Designing a minibinder against a Sistotremastrum DRBM domain-containing protein

The target was a DRBM domain-containing protein from Sistotremastrum.

Target sequence: MADFKAVILGHTFVSSTQKPYVTQLTELAAQNRVTLEWAEVREGPEQTTIWYCYPIVNGQAWASYNQAGSSKKEAKEKSAAETVRMLRRSNGGK

Starting binder: QEEEEERERIFKSFVQAYKVFKKANKRRPSKREAEKFVRTFVKQEFEDEEEREEFLRYVKRFLQ

This is the structural model for those sequences.
């Protein structure tokens, strides 16, 4: 199986509302035969629901990229963006 | 002071992520599963091995 960290580092992501990071990561995973899933959990009282999300890559929880949102979609997108941002930061690019 | 605040921030992030892990898993994780989660988390959060071991010692009580 491909090393998805290396795949992400070699890819040029678009910082645009026109193409979500979730979509970009999903496409990249499929192209490289990486299984990308998401942990998605709702927390809090019914009226103040908070969603938490992080990627699961080839069965491994990438929980450092856990993010919160007011909706599942928002939390997932934040987590996808955080994953790309943190990996690129660690690689000495920033 | 700033170092203490950063450690607290990372710890809160870990606690929240572990909560999510437990709920997503639908059952209480075993001791081995919990340890694997923590080691994966610190590997992603820290690049320096000394910092990883320091964090592991810091969270040990939480995992008991």
């Amino acid at each position: 199986m491909a090393d998805f960290k290396a795949v992400i580092l070699g890819h040029t992501f678009v910082s645009s509302t026109q193409k979500p990071y979730v979509t970009q990561l999903t496409e990249l995973a499929a192209q490289n035969r990486v299984t990308l899933e998401w942990a998605e959990v709702r927390e809090g009282p019914e009226q103040t629901t908070i969603w938490y999300c992080y990627p699961i890559v080839n069965g491994q929880a990438w929980a450092s990229y856990n993010q919160a949102g007011s909706s599942k979609k928002e939390a997932k997108e934040k987590s996808a963006a955080e994953t790309v941002r943190m990996l690129r930061r660690s690689n000495g690019g920033k | 002071q700033e170092e203490e605040e950063e450690r607290e921030r990372i710890f809160k992030s870990f606690v929240q992520a572990y909560k999510v892990f437990k709920k997503a898993n639908k059952r209480r994780p075993s001791k081995r599963e919990a340890e694997k989660f923590v080691r994966t988390f610190v590997k992603q959060e820290f690049e320096d091995e000394e910092e990883r071991e320091e964090f592991l010692r810091y969270v040990k009580r939480f995992l008991q």

All structures and binding outcomes here were computed, not measured.

The first design combined E33D and T40D in the binder's second helix. E33 had no steady contact with the target, while T40 rested against the target's Q60. Modeling suggested that the binder gained affinity, and this design became the parent. D33 stayed clear, but D40 hydrogen-bonded to Q60, and the binder's Q44 gained hydrogen bonds to the target backbone at A61, A63 and S64. A carboxylate suits a glutamine's amide, so D40 was the likelier contributor, though it was not tested alone.

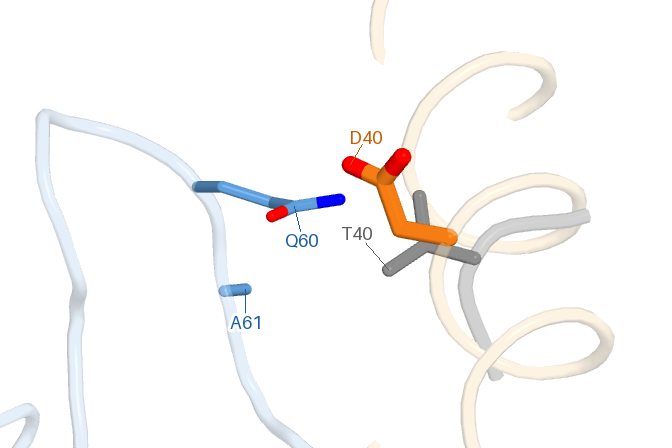
T40D beside the target's Q60 and A61, with the old side chain gray, the new one orange and target residues blue. Throughout, dashed lines are the polar contacts of just the one model drawn; the discussion ignores those that don't recur across predictions.

Next came K36Y and D40N. K36 only grazed the target's Q60, D40's hydrogen-bond partner. The thing to know about this pair is that it greatly weakened the predicted interaction, leaving no reliable bound structure. Losing the aspartate's charge or adding a ring nearby may have disturbed the Q60 contact.

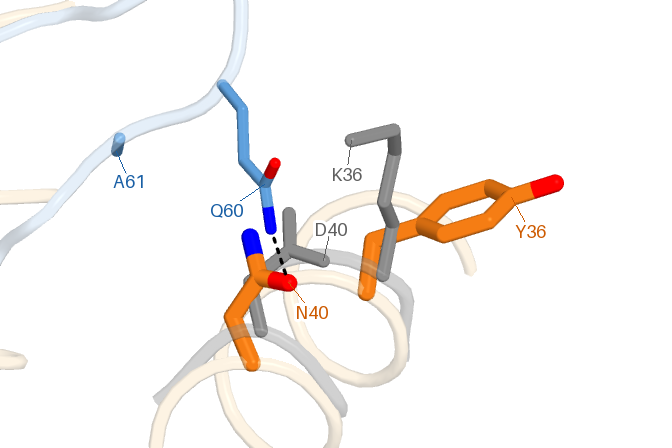
D40N and K36Y with the target's Q60 and A61.

F41Y, Q44V and E45D changed neighbors on the second helix. F41 lay against the target's A63 and S64, Q44 bonded to the backbone there, and E45 hydrogen-bonded to S64. The mutations left a much weaker predicted binder that could not be placed with confidence. Valine cannot make glutamine's side-chain hydrogen bonds, making Q44V a natural suspect.

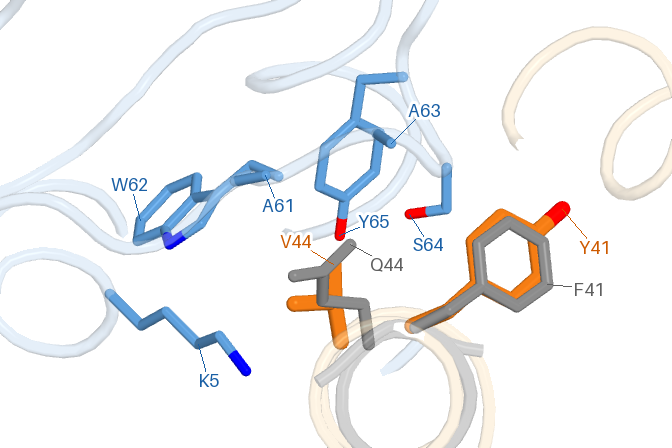
Q44V and F41Y with the target's A61 through Y65.

Q16R replaced a first-helix glutamine that packed against the target's Y52. The variant was predicted to be less able to bind, and was dropped. R16 still lay on Y52, and the binder's Q44 gained a hydrogen bond to the target's S64, but its E47 lost one to the target's S90. Those distant shifts did not clearly explain the result.

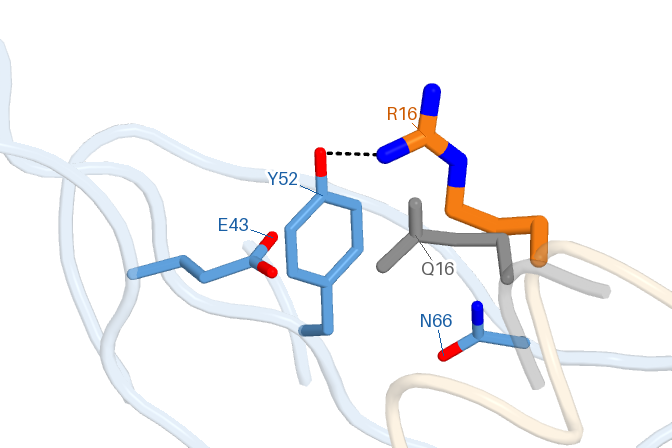
Q16R with the target's E43, Y52 and N66.

Q16L was then paired with F21R, changing the residue on the target's Y52 and a phenylalanine that brushed its Y54. Introduced into the binder, they gave a severely compromised predicted affinity and no trustworthy complex. Leucine gave up a polar tip, while arginine put a charge where a ring may have supported the binder's fold. Either could have mattered.

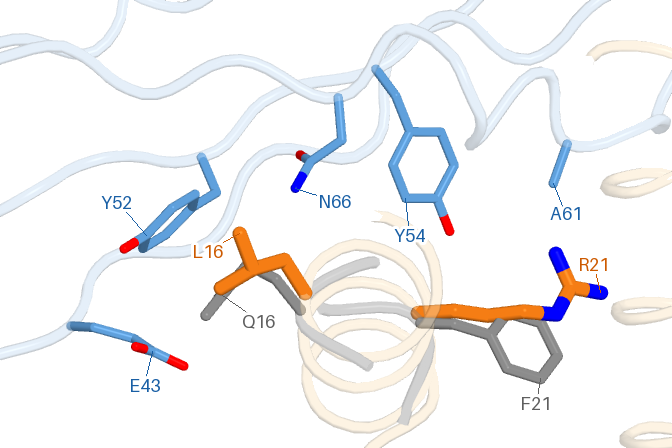
Q16L and F21R laid onto the parent's pose, near the target's Y52 and Y54.

Another design combined Q16R, V42I and E45S. Q16 sat on the target's Y52, V42 had no lasting target contact, and E45 hydrogen-bonded to the target's S64. With these mutations, the binder's modeled hold tightened, and all were carried forward. R16 and S45 kept those partners, and I42 stayed off the target. The binder's S13 gained a hydrogen bond to the target's N66, while its A17 slipped off the target's A63. Since Q16R alone had hurt, the gain probably depended on one or both of its companions.

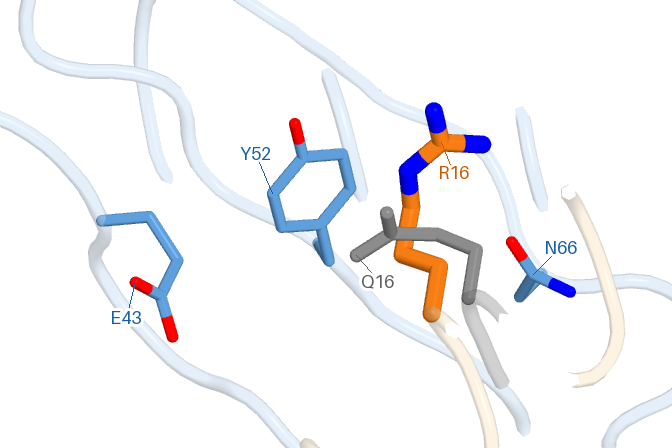
Q16R with the target's E43, Y52 and N66.

S13A, K36E and F41S followed. On the target, S13 hydrogen-bonded to N66, K36 skimmed Q60, and F41 covered A63 and S64. Modeling suggested a large loss of affinity, with no dependable binding position. Removing both a bonding hydroxyl and a large hydrophobic ring plausibly loosened both helices at once.

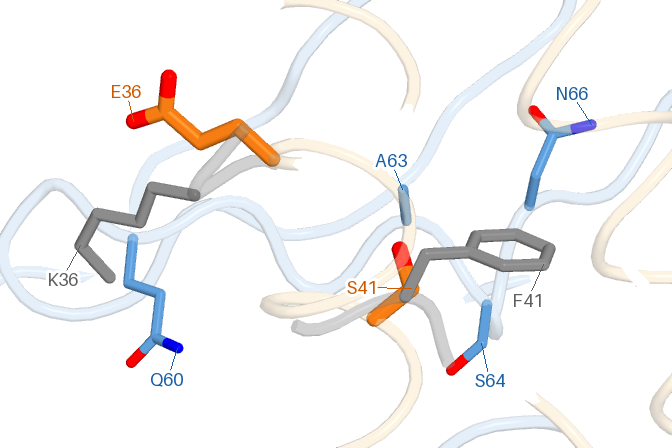
F41S and K36E with the target's Q60, A63, S64 and N66.

The next design carried F21Y, K36V and Q44W. F21 and K36 made only glancing contacts, whereas Q44 bonded to the target's backbone and nestled against its W62, S64 and Y65. This set sharply weakened the predicted interaction, and no convincing complex emerged. Tryptophan is bulky and cannot reproduce an amide's hydrogen bonding, so Q44W seemed the likeliest cause.

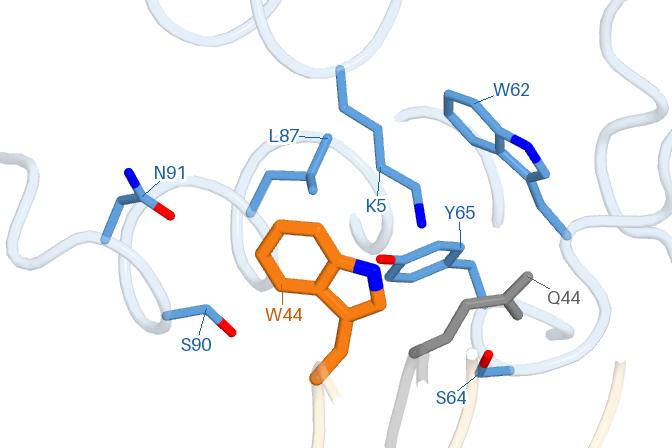
Q44W with the target's W62, S64, Y65, S90 and N91.

V20M came with F21Y and K36E. V20 sat on the target's V41, Y52 and Y54, while F21 and K36 lay at the interface's edge. The mutations left a weaker predicted binder, and the parent stayed. M20 reached farther, adding the target's A39 and C53, while Y21 still brushed Y54 and E36 lost touch with the target. Broader contact was not enough, perhaps because flexible methionine fitted less well than compact valine, or because reversing the charge at position 36 carried a cost.

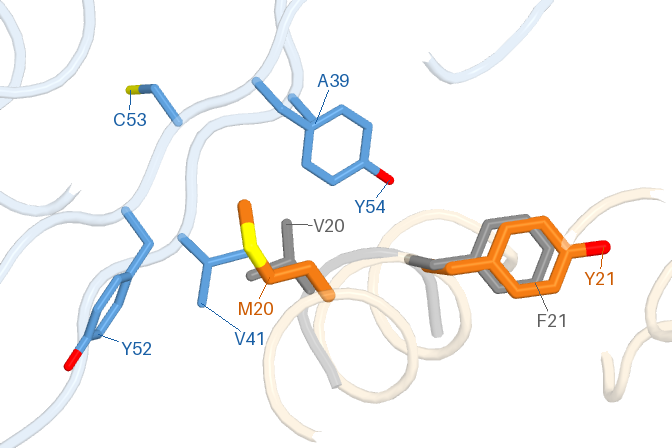
V20M and F21Y with the target's A39, V41, Y52, C53 and Y54.

V20Y and D40H altered the valine on the target's strands and the aspartate bonded to its Q60. This variant was expected to be far less able to bind, and its placement was uncertain. Tyrosine may have been too big for the valine's spot, although histidine also removed the carboxylate beside Q60.

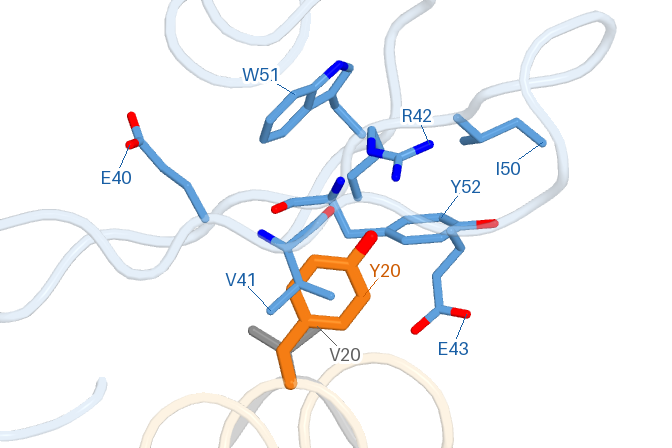
V20Y laid onto the parent's pose, near the target's V41, E43 and Y52.

F37H and F41M replaced the phenylalanines that together covered the target's A61, A63 and S64. Introduced together, they cut predicted affinity drastically and gave no credible bound model. Small alanines leave room for broad hydrophobic rings, which a polar histidine and a flexible methionine may have replaced poorly.

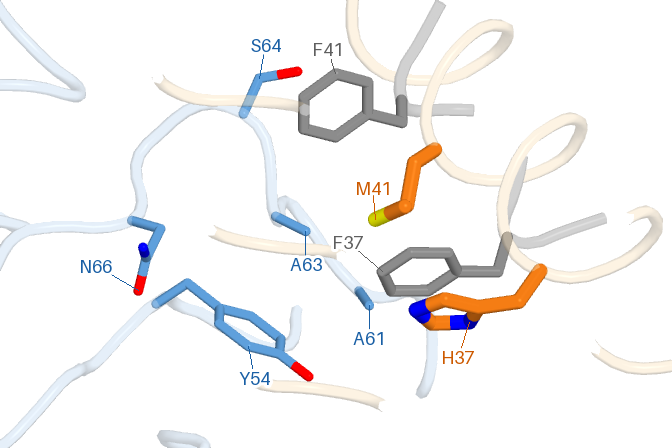
F37H and F41M with the target's Y54, A61, A63, S64 and N66.

E47R reversed the charge of a binder loop residue that hydrogen-bonded to the target's S90. With it, the modeled hold was essentially unchanged, and the parent was kept. R47 bonded to the backbone of S90, and the binder's S13 added a backbone hydrogen bond with the target's N66. This edge position apparently accepted a long polar side chain of either charge.

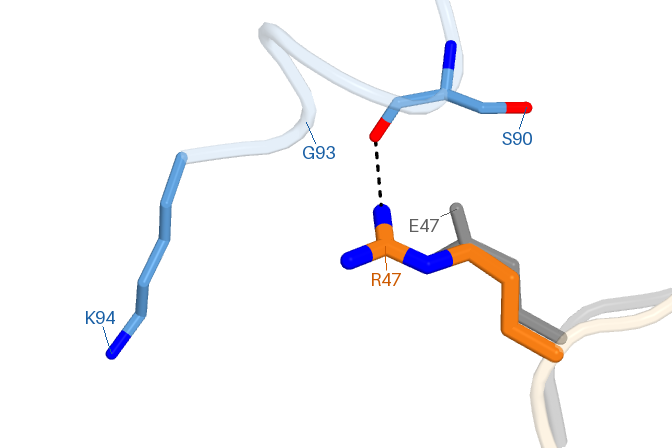
E47R with the target's S90, G93 and K94.

A34I enlarged a second-helix residue that had no steady target contact. Modeling suggested that the binder gained affinity, making this the new parent. I34 did not reach the target either, but the binder's A17 returned to the target's A63, and its S13 gained a backbone hydrogen bond with the target's N66. The effect was presumably indirect, perhaps through better packing between the binder's helices.

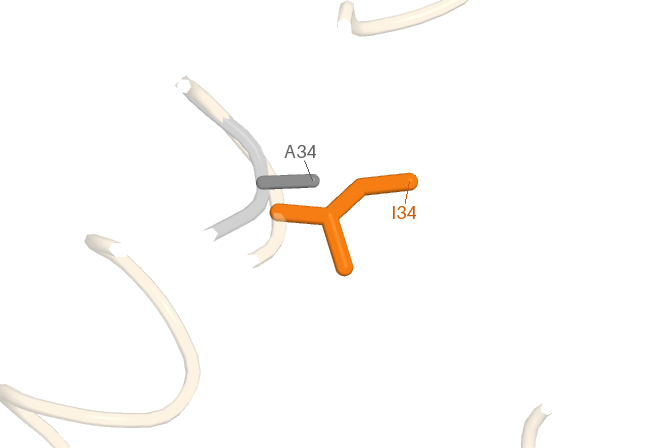
A34I, with no target residue close enough to be drawn.

K19E, K23H and F37R were tried together. K19 lay just within reach of the target's E43, K23 formed a salt bridge with E43 and leaned on V41, and F37 covered the target's A61 and A63. The combination greatly weakened the predicted interaction, leaving the binding position unresolved. Each mutation had a plausible cost: an acid near an acid, a lost salt bridge, and a charge on a hydrophobic patch.

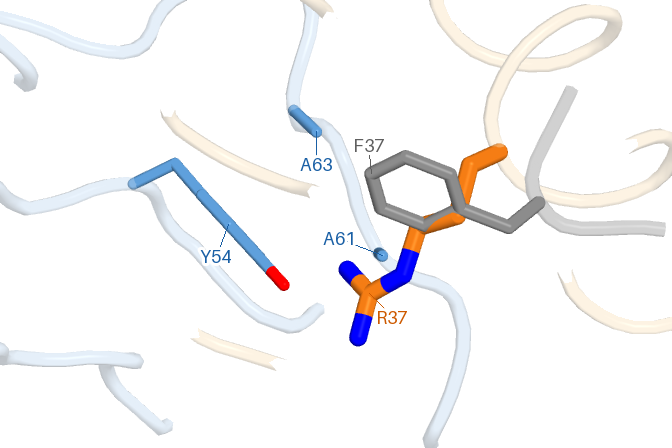
F37R laid onto the parent's pose, near the target's Y54, A61 and A63.

S13A was next paired with E47P. In this parent, S13 hydrogen-bonded to the target's N66, and E47 formed a salt bridge with the target's K94. The pair left a far weaker predicted binder. Neither new residue kept a steady contact, and the binder's R16 also lost a hydrogen bond to N66. Added bonds from the binder's F41 and Q44 to the target's S64 did not compensate. Losing the N66 contacts probably mattered, though proline may also have distorted the binder's loop.

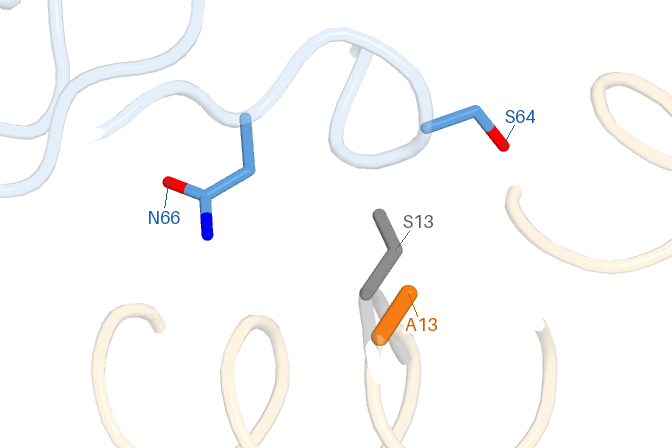
S13A with the target's S64 and N66.

A17M and F21Y changed the small residue against the target's A63 and the ring at the edge of its Y54. The variant was predicted to be much less able to bind, with no well-defined complex. An earlier design containing Y21 had still docked, so crowding by methionine at position 17 seemed the better explanation.

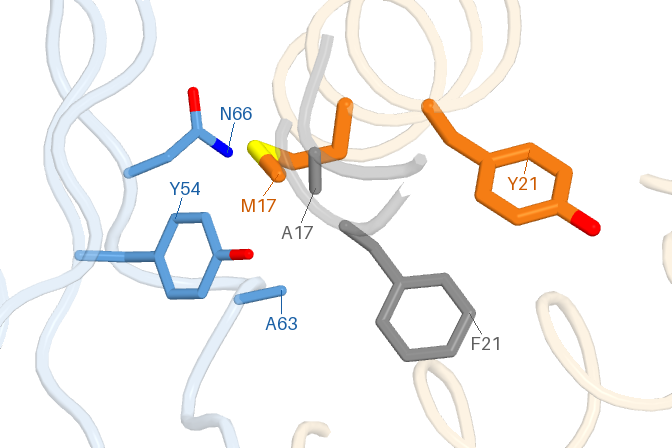
A17M and F21Y with the target's Y54, A63 and N66.

Then came R16K, F21H and F41Y. On the target, R16 lay on Y52 and hydrogen-bonded to N66, F21 grazed Y54, and F41 covered A63 and S64. Introduced into the binder, the mutations lowered predicted affinity and were not kept. K16 stayed on Y52 and formed a salt bridge with the target's E43, H21 hydrogen-bonded to Y54, and Y41 kept its packing and added a backbone hydrogen bond with S64. However, positions 13 and 16 both lost their bonds to N66, which may have outweighed the new contacts.

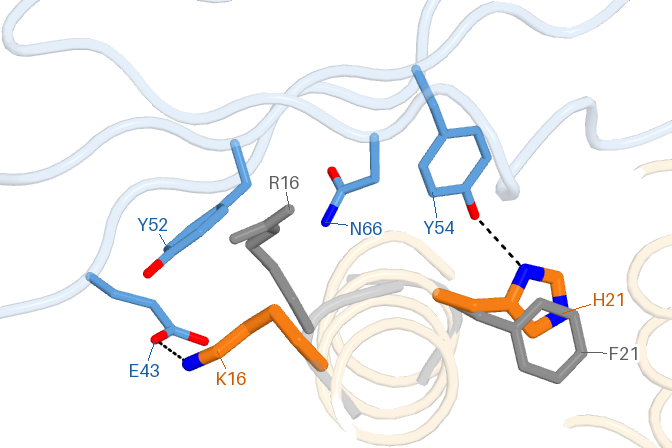
R16K and F21H with the target's E43, Y52, Y54 and N66.

F21Y was also combined with A24T. F21 brushed the target's Y54, and A24 had no lasting contact. With this pair, the modeled hold tightened, and the design became the parent. Y21 remained a marginal contact, while T24 packed against the target's A39. The slightly larger threonine probably extended the contact along the target's strand, though its share could not be separated from tyrosine's.

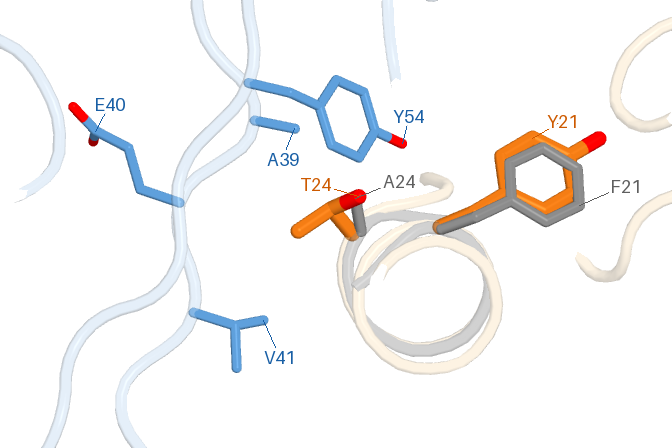
A24T and F21Y with the target's A39, E40, V41 and Y54.

Q1S, E4R and N25Q changed residues at the binder's N-terminus, early in its first helix and in the loop after it, none steadily touching the target. Modeling suggested a gain in affinity, and the mutations were kept. The new residues also stayed off the target, so the contacts offered no explanation.

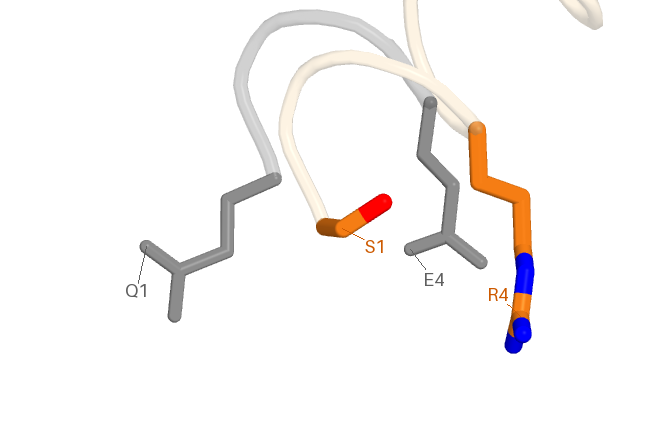
Q1S and E4R, with no target residue close enough to be drawn.

That design was the best overall, with a confidently modeled interface and far better predicted binding than the start. It carried Q1S, E4R, Q16R, F21Y, A24T, N25Q, E33D, A34I, T40D, V42I and E45S.

Final binder: SEEREERERIFKSFVRAYKVYKKTQKRRPSKRDIEKFVRDFIKQSFEDEEEREEFLRYVKRFLQ

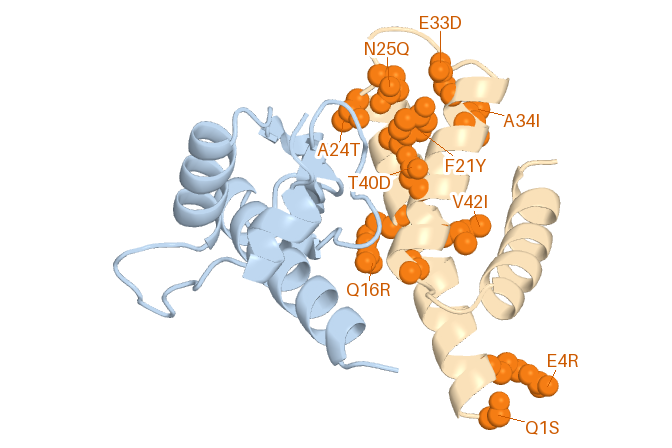
The final complex, with the target pale blue, the binder pale orange and side chains that differ from the start as orange spheres.

The predictions favored a first helix with compact side chains against the target: the binder's A17 on A63, V20 on A39, V41, Y52 and Y54, and T24 on A39. Around them, they favored the binder's K23 paired with the target's E43, and its S13 and R16 hydrogen-bonded to the target's N66. That arginine also lay on the target's Y52, but was favored only alongside other mutations.

On the second helix, the predictions favored hydrophobic rings at positions 37 and 41 over the target's A61, A63 and S64, an aspartate at 40 for its Q60, a glutamine at 44 for its exposed backbone, and a hydrogen-bonding residue such as serine at 45 for its S64. Away from the interface, isoleucine was preferred to alanine at binder position 34, while position 47 accepted either charge.

The predictions disfavored designs that enlarged binder positions 17 or 20, removed the rings at 37 or 41, replaced D40 or Q44, or gave up the bonds to the target's N66. Those warnings came from combined mutations, so they are firmer as a pattern than for any single residue.